The target is an LprI family lysozyme inhibitor protein from an unclassified Microcoleus.

Target sequence: MAQQLNCDRPQGDVEVRACIRLRYELADKRLNDVYKQLIAKLSKEEKALLSESQLGWIKVRDNTCEFEVYRNRGGTGYQGFLNECLERMTKQRTAELEKYFKER

Starting minibinder sequence: MKKREIPTKEDEKLAKKALKYVKEGEMTKAYYIYKALLASEGKKYADALTEVMNKQPLFTVEERWEKVLELIAQ

Structure prediction before any mutation:
């Protein structure tokens, strides 16, 4: 089945929301790529610290975004708002990990 | 749902997938598997899983998932 999602010009609310979800998914993939690169450079002790930090951060991201968009629960825009929050926080974390990577 | 102390074959499948995700750096996907395993009806299993995943600083997250698979295999 052709996916046929063009996020330069999404058509209608369904495609707009799908594109917002895709932006978050791509941000999460980039974060995971940067995390993998950074982990590979670390000692065992540093790996333990960073991996635990990453698990904790994912919990913070998810809970913070659910809190931020809570008033929109049940509405048609809810998933879009949630994914936009997730994308924003994920990009911020990626920038933090890229800084660690450059400094090592 | 019945009370179980012993993980199921589905739990084993999920834990193997979580370990694969951790090795690939896919930490969000691994985290969601952890949440799914915690939601199991077996409180004693869920408590043991929590203990393995909270051991710091001795284990990396990858090592903790390896230990989870050992728990499931018994």
């Amino acid at each position: 089945m052709a996916q046929q999602l063009n996020c330069d010009r999404p058509q209608g609310d369904v495609e707009v929301r799908a594109c917002i979800r895709l932006r978050y998914e791509l941000a999460d993939k980039r974060l995971n790529d940067v995390y993998k690169q950074l982990i590979a450079k670390l000692s065992k002790e540093e790996k333990a610290l960073l991996s635990e930090s990453q698990l904790g951060w994912i919990k913070v991201r998810d809970n913070t975004c659910e809190f931020e968009v809570y008033r929109n629960r049940g509405g048609t825009g809810y998933q879009g708002f949630l994914n936009e929050c997730l994308e924003r926080m994920t990009k911020q974390r990626t920038a933090e990990l890229e800084k660690y990577f450059k400094e090592r | 749902m019945k009370k179980r102390e012993i993980p199921t074959k589905e739990d084993e499948k999920l834990a193997k997938k979580a370990l694969k995700y951790v090795k690939e750096g896919e930490m969000t996907k691994a985290y969601y598997i952890y949440k799914a395993l915690l939601a199991s009806e077996g409180k004693k299993y869920a408590d043991a899983l929590t203990e393995v995943m909270n051991k710091q600083p001795l284990f990396t997250v990858e090592e903790r998932w390896e230990k989870v698979l050992e728990l499931i295999a018994q």

All structures and binding effects here are model predictions, and experiments might show something different.

With Q56N, T60N and V61A, is the binder predicted to become less sticky toward the target? Its Gln56 has no steady contact, Thr60 rests on target Lys47 and Ala48, and Val61 sits against target Ser51, hydrogen bonding to it through the backbone. Yes, less sticky, so the starting design remains the working design. The variant cannot be placed reliably. Lost packing at positions 60 and 61 may be responsible, though no substitution is isolated.

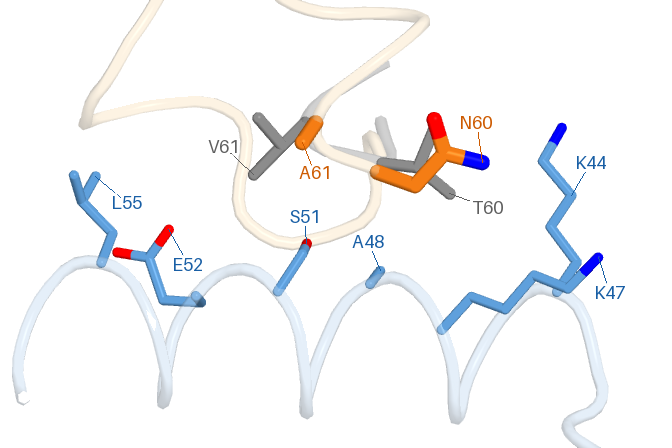
T60N and V61A near target Lys47, Ala48 and Ser51, with old side chains gray, new ones orange and target residues blue. Throughout, dashed lines are the polar contacts of just the one model drawn; only those that persist from model to model count as bonds in the text.

Are E24P and P57I likely to harm binding? Binder Glu24 grazes target Lys36, and Pro57, in helix 3, grazes target Ala48. Yes, they are predicted to be very harmful, and no convincing pose emerges. With so little contact to lose, the cause may be backbone shape, since proline is added to one helix and removed from another.

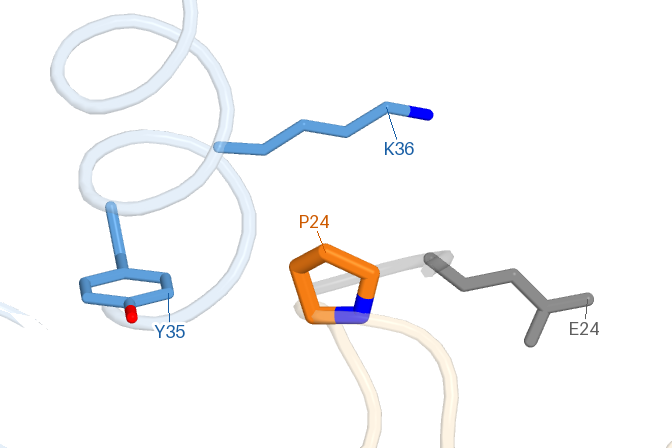
E24P near target Tyr35 and Lys36.

Would K23W, T28I, Y31D and F59V leave binding unaffected? Binder Thr28 hydrogen bonds to target Asp28 and Arg61, while Tyr31 lies across target Leu55, Ile58 and Lys59. Binder Lys23 and Phe59 only brush target Lys36 and Ala48, respectively. No, predicted binding drops sharply, leaving the pose uncertain. Isoleucine lacks threonine's hydroxyl and aspartate suits a greasy patch poorly, so either could contribute.

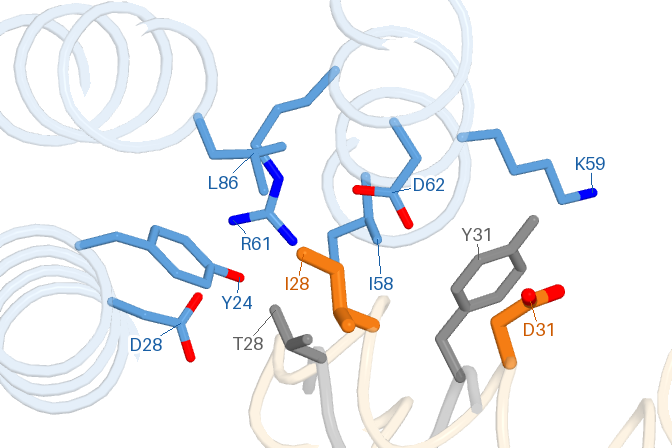
T28I and Y31D, overlaid on the working design's pose, near target Asp28, Ile58, Lys59 and Arg61.

Does E41L, at a binder loop position with no steady target contact, reduce affinity? No, it raises predicted affinity, and this variant becomes the working design. Leu41 makes no lasting contact either, but binder Asn54 gains a hydrogen bond to target Lys59, suggesting an indirect effect.

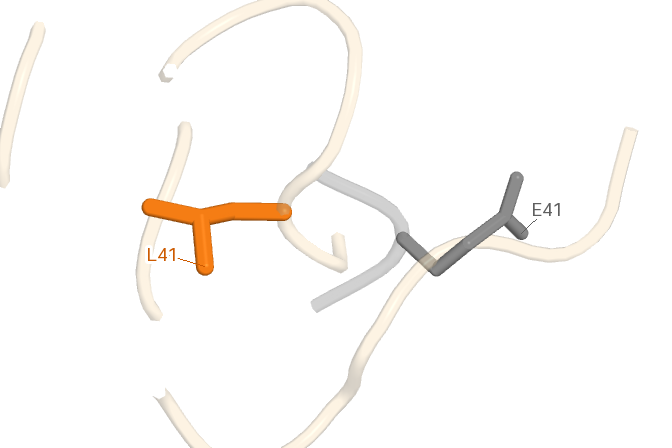
E41L, with no target residue close enough to draw.

Do K43P and V61I make the binder less sticky? Its Lys43 is off the interface, while Val61, in helix 4, now touches target Leu55 as well as Ser51. Yes, it is modelled as less sticky. Ile61 still touches Ser51 but loses Leu55 and its backbone hydrogen bond, and binder Leu58 loses its backbone bond to target Lys44. Extra bulk or the proline in helix 3 may shift this region.

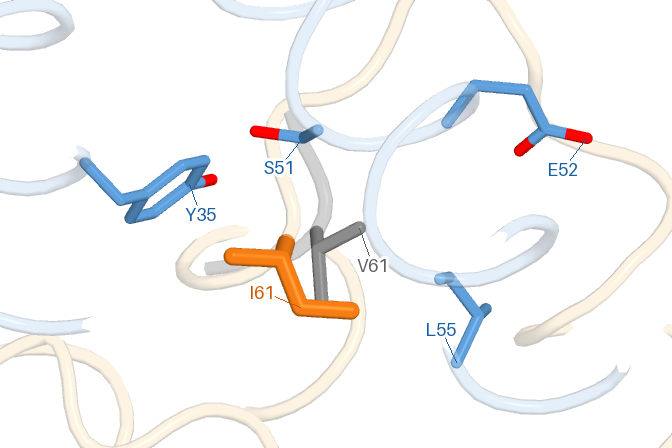
V61I near target Ser51, Glu52 and Leu55.

Is pairing V61R with E63H likely to be harmful? Binder Val61 nestles against target Ser51 and Leu55, and Glu63 forms a salt bridge with target Lys44. Yes, the predicted harm is large, and no dependable pose is found. Arginine may crowd valine's site, while histidine gives up the charge that attracts Lys44.

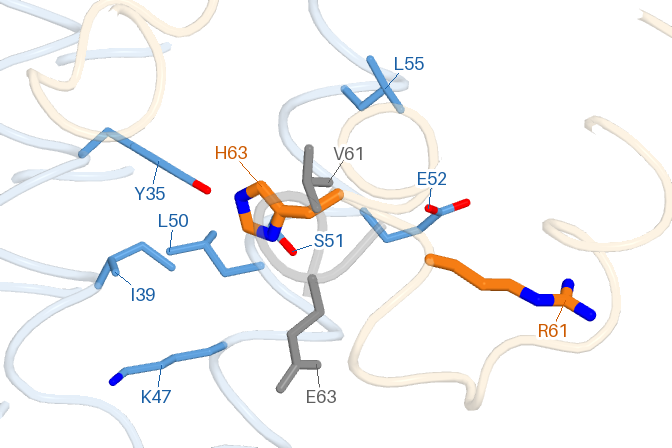
V61R and E63H, overlaid on the working design's pose, near target Lys47, Ser51 and Leu55.

Is it true that R4G and R64S would leave binding unchanged? Binder Arg4 has no steady partner, while Arg64, in helix 4, forms a salt bridge with target Glu52. No, computed binding drops. Ser64 scarcely reaches Glu52, and binder Asn54 loses its bond to target Lys59. Leaving Glu52 without its positive partner is a plausible cause.

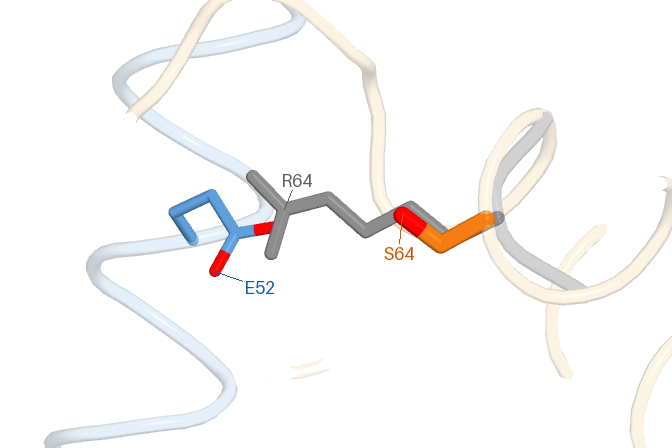
R64S near target Glu52.

Do K2E, L14E, K16R and E51F, all at binder positions without steady target contacts, reduce affinity? No, predicted affinity rises, and all four join the working design. None of the new side chains engages the target, so contacts do not explain the gain.

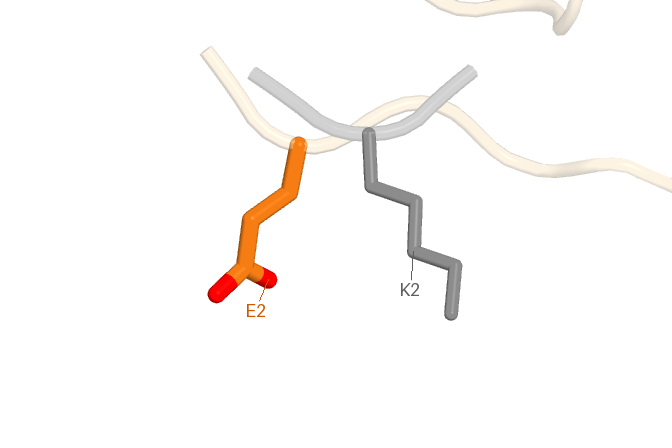
K2E, with no target residue close enough to draw.

With V61I alone, replacing the valine that meets target Ser51 and Leu55, does the binder become less sticky? Yes, less sticky in the prediction. Ile61 touches both residues but loses the backbone bond to Ser51. Binder Met27 gains contact with target Leu55, while Thr60 leaves target Ala48. Even one extra carbon seems to disturb the fit.

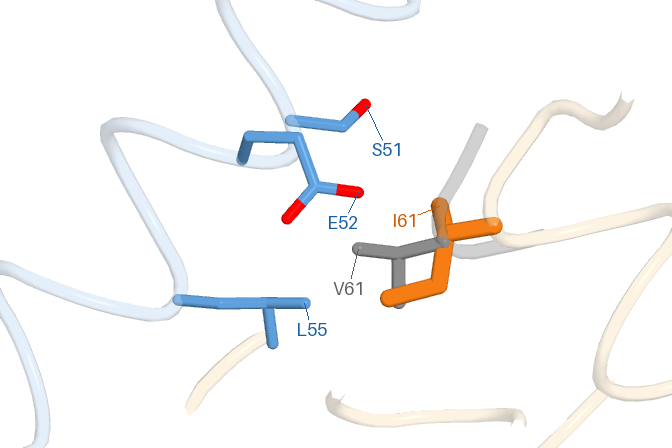
V61I beside target Ser51, Glu52 and Leu55.

Is R64S by itself, replacing the arginine paired with target Glu52, likely to be harmful? Yes, the predicted loss is large. Ser64 holds no target contact, and new packing between binder Met53 and target Leu55 does not compensate. The salt bridge appears important in this working design.

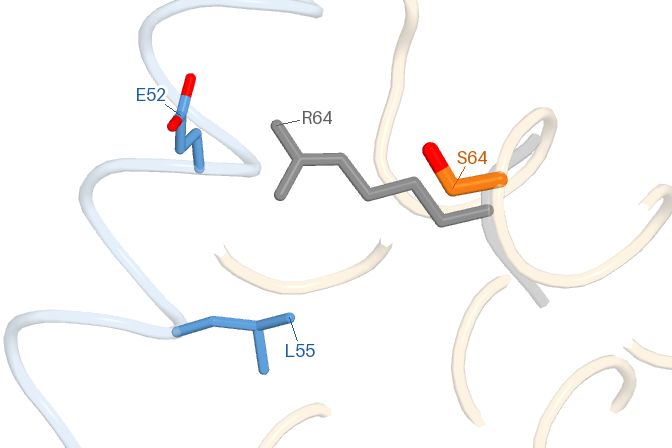
R64S near target Glu52 and Leu55.

Would binding be unaffected by Y31F, N54D and F59Y? Binder Tyr31 covers target Leu55, Ile58 and Lys59, while Asn54 now only skims target Lys59 and Phe59 skims target Ala48. No, predicted binding falls steeply. Phe31 and Tyr59 keep the old contacts, and Asp54 has none, which explains little. Aspartate might be unwelcome near the acidic target Glu52.

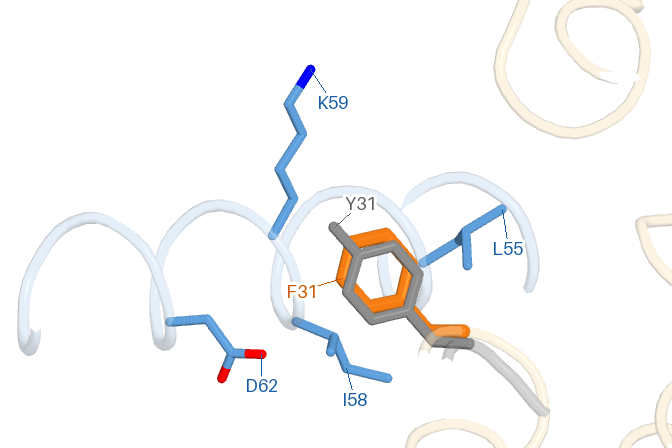
Y31F against target Leu55, Ile58 and Lys59.

Do L38I and L69K, in binder helices 2 and 4 and both off the interface, reduce affinity? No, they raise computed affinity and are carried forward. Neither new residue contacts the target, but binder Glu26 trades its contacts with target Asn32, close to the like-charged Asp28, for a salt bridge with target Lys36. Binder Met27 gains a backbone bond to Asn32 and contact with target Ser51. A small repositioning probably improves the charge match.

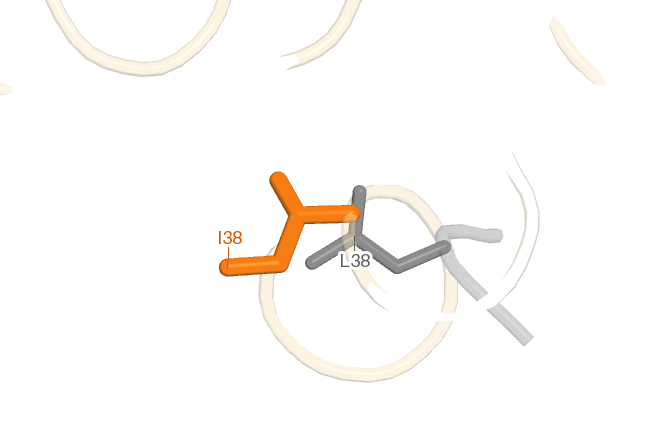
L38I, with no target residue close enough to draw.

Do K9E and S40K, replacing binder residues with no steady target partner, make it less sticky? Yes, it is predicted to be less sticky. The new residues also stay off the target, but binder Met53 loses target Leu55, Asn54 leaves target Glu52, and Lys55 loses the salt bridge it has by now formed with Glu52. Helix 3 may have been displaced indirectly.

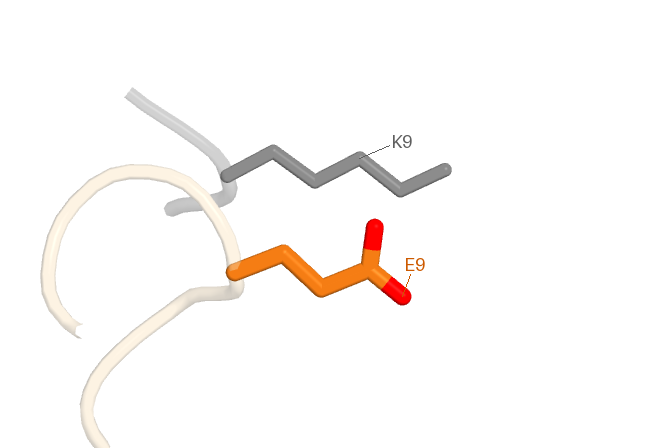
K9E, with no target residue close enough to draw.

Are E26D and Y32R likely to hurt binding? Binder Glu26 pairs with target Lys36, while Tyr32, in helix 2, hydrogen bonds to target Arg61 and Asp62 and leans on the latter. Yes, they are expected to hurt greatly. The shorter Asp26 bonds to target Asn32 but misses Lys36 and sits near target Asp28. Arg32 bonds to target Tyr24 and pairs with Asp62, yet approaches the positive Arg61. Binder Thr28 gains a bond to Arg61, but it and Met27 lose their backbone bonds to Asn32. Repulsion at both sites probably outweighs the new bonds.

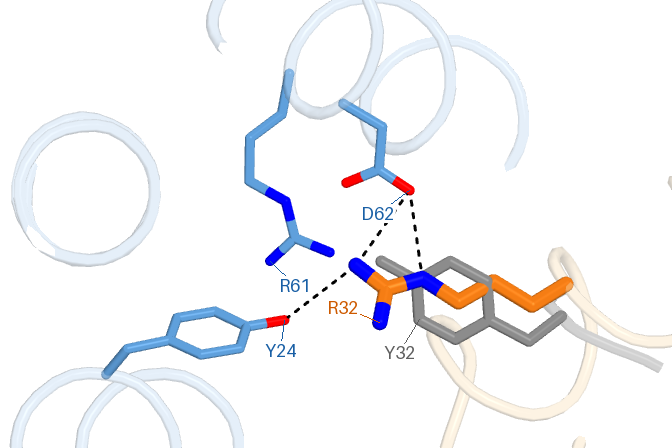
Y32R among target Tyr24, Arg61 and Asp62.

Would E26K, N54T and K55M leave binding as it is? Binder Glu26 pairs with target Lys36, and Asn54 and Lys55 both press against target Glu52, the lysine through a salt bridge. No, predicted binding drops heavily, with no trustworthy pose. Lys26 would face a like charge and Met55 cannot form a salt bridge, so both are suspects.

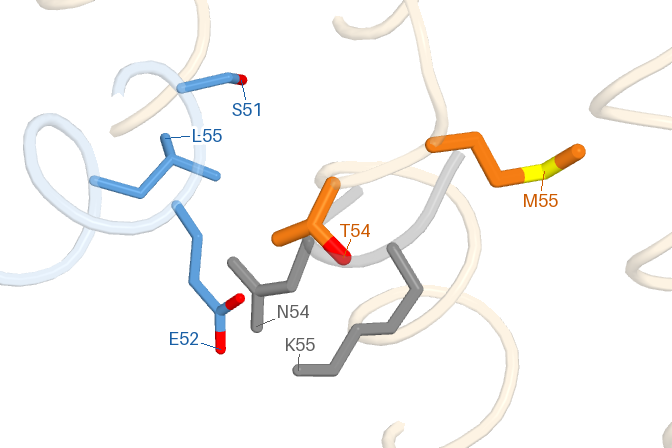
N54T and K55M near target Ser51, Glu52 and Leu55.

Do P7L, Y45I and R64S reduce affinity? Binder Pro7 and Tyr45 have no steady target contact, and by this stage neither does Arg64. No, predicted affinity rises, and all three are kept. The replacements stay off the target and binder Met53 loses target Leu55, so contacts do not explain the gain. Serine is probably tolerated now because binder Lys55 partners target Glu52.

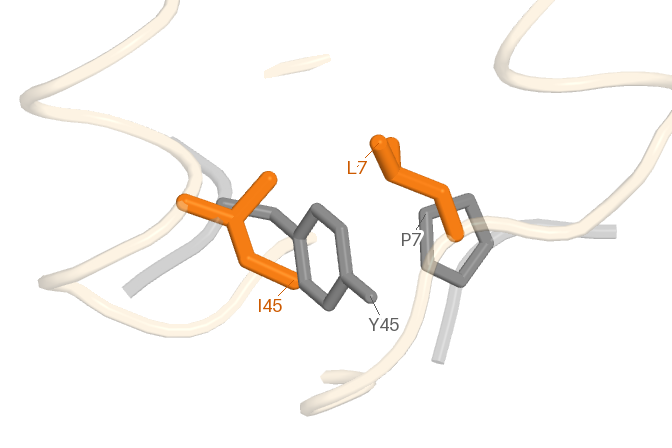
P7L and Y45I, with no target residue close enough to draw.

This last variant is the best overall, with a confidently modelled interface and far better predicted binding than the start. It carries K2E, P7L, L14E, K16R, L38I, E41L, Y45I, E51F, R64S and L69K.

Final sequence: MEKREILTKEDEKEARKALKYVKEGEMTKAYYIYKALIASLGKKIADALTFVMNKQPLFTVEESWEKVKELIAQ

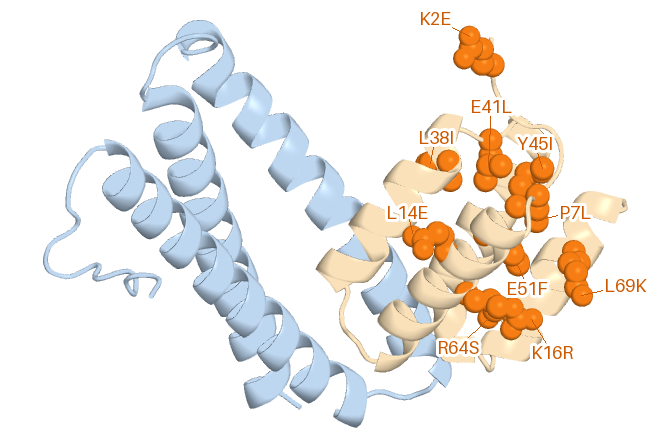
The final complex, with the target pale blue, the binder pale orange and side chains that differ from the start as orange spheres.

What does this target want from a binder? The predictions favor nonpolar packing from binder Met27 against target Tyr35, Ser51, Gln54 and Leu55, and from an aromatic residue at binder position 31 against target Ile58 and Lys59. Binder Pro57 and Leu58 cover the patch around target Lys44 and Ala48. Hydroxyl groups suit binder Thr28, facing target Asp28 and Asn32, and binder Tyr32, facing target Arg61 and Asp62. Target Lys36 favors a long acidic partner, binder Glu26, while target Glu52 favors a positive one, first Arg64 and later Lys55.

The predictions discourage enlarging binder Val61, placing like charges together and leaving target Glu52 unpaired. New prolines in helices also look risky, though they were only tried alongside other substitutions. Every gain comes from positions without steady target contact, so the favored approach is to preserve the contacting side chains and vary the scaffold around them.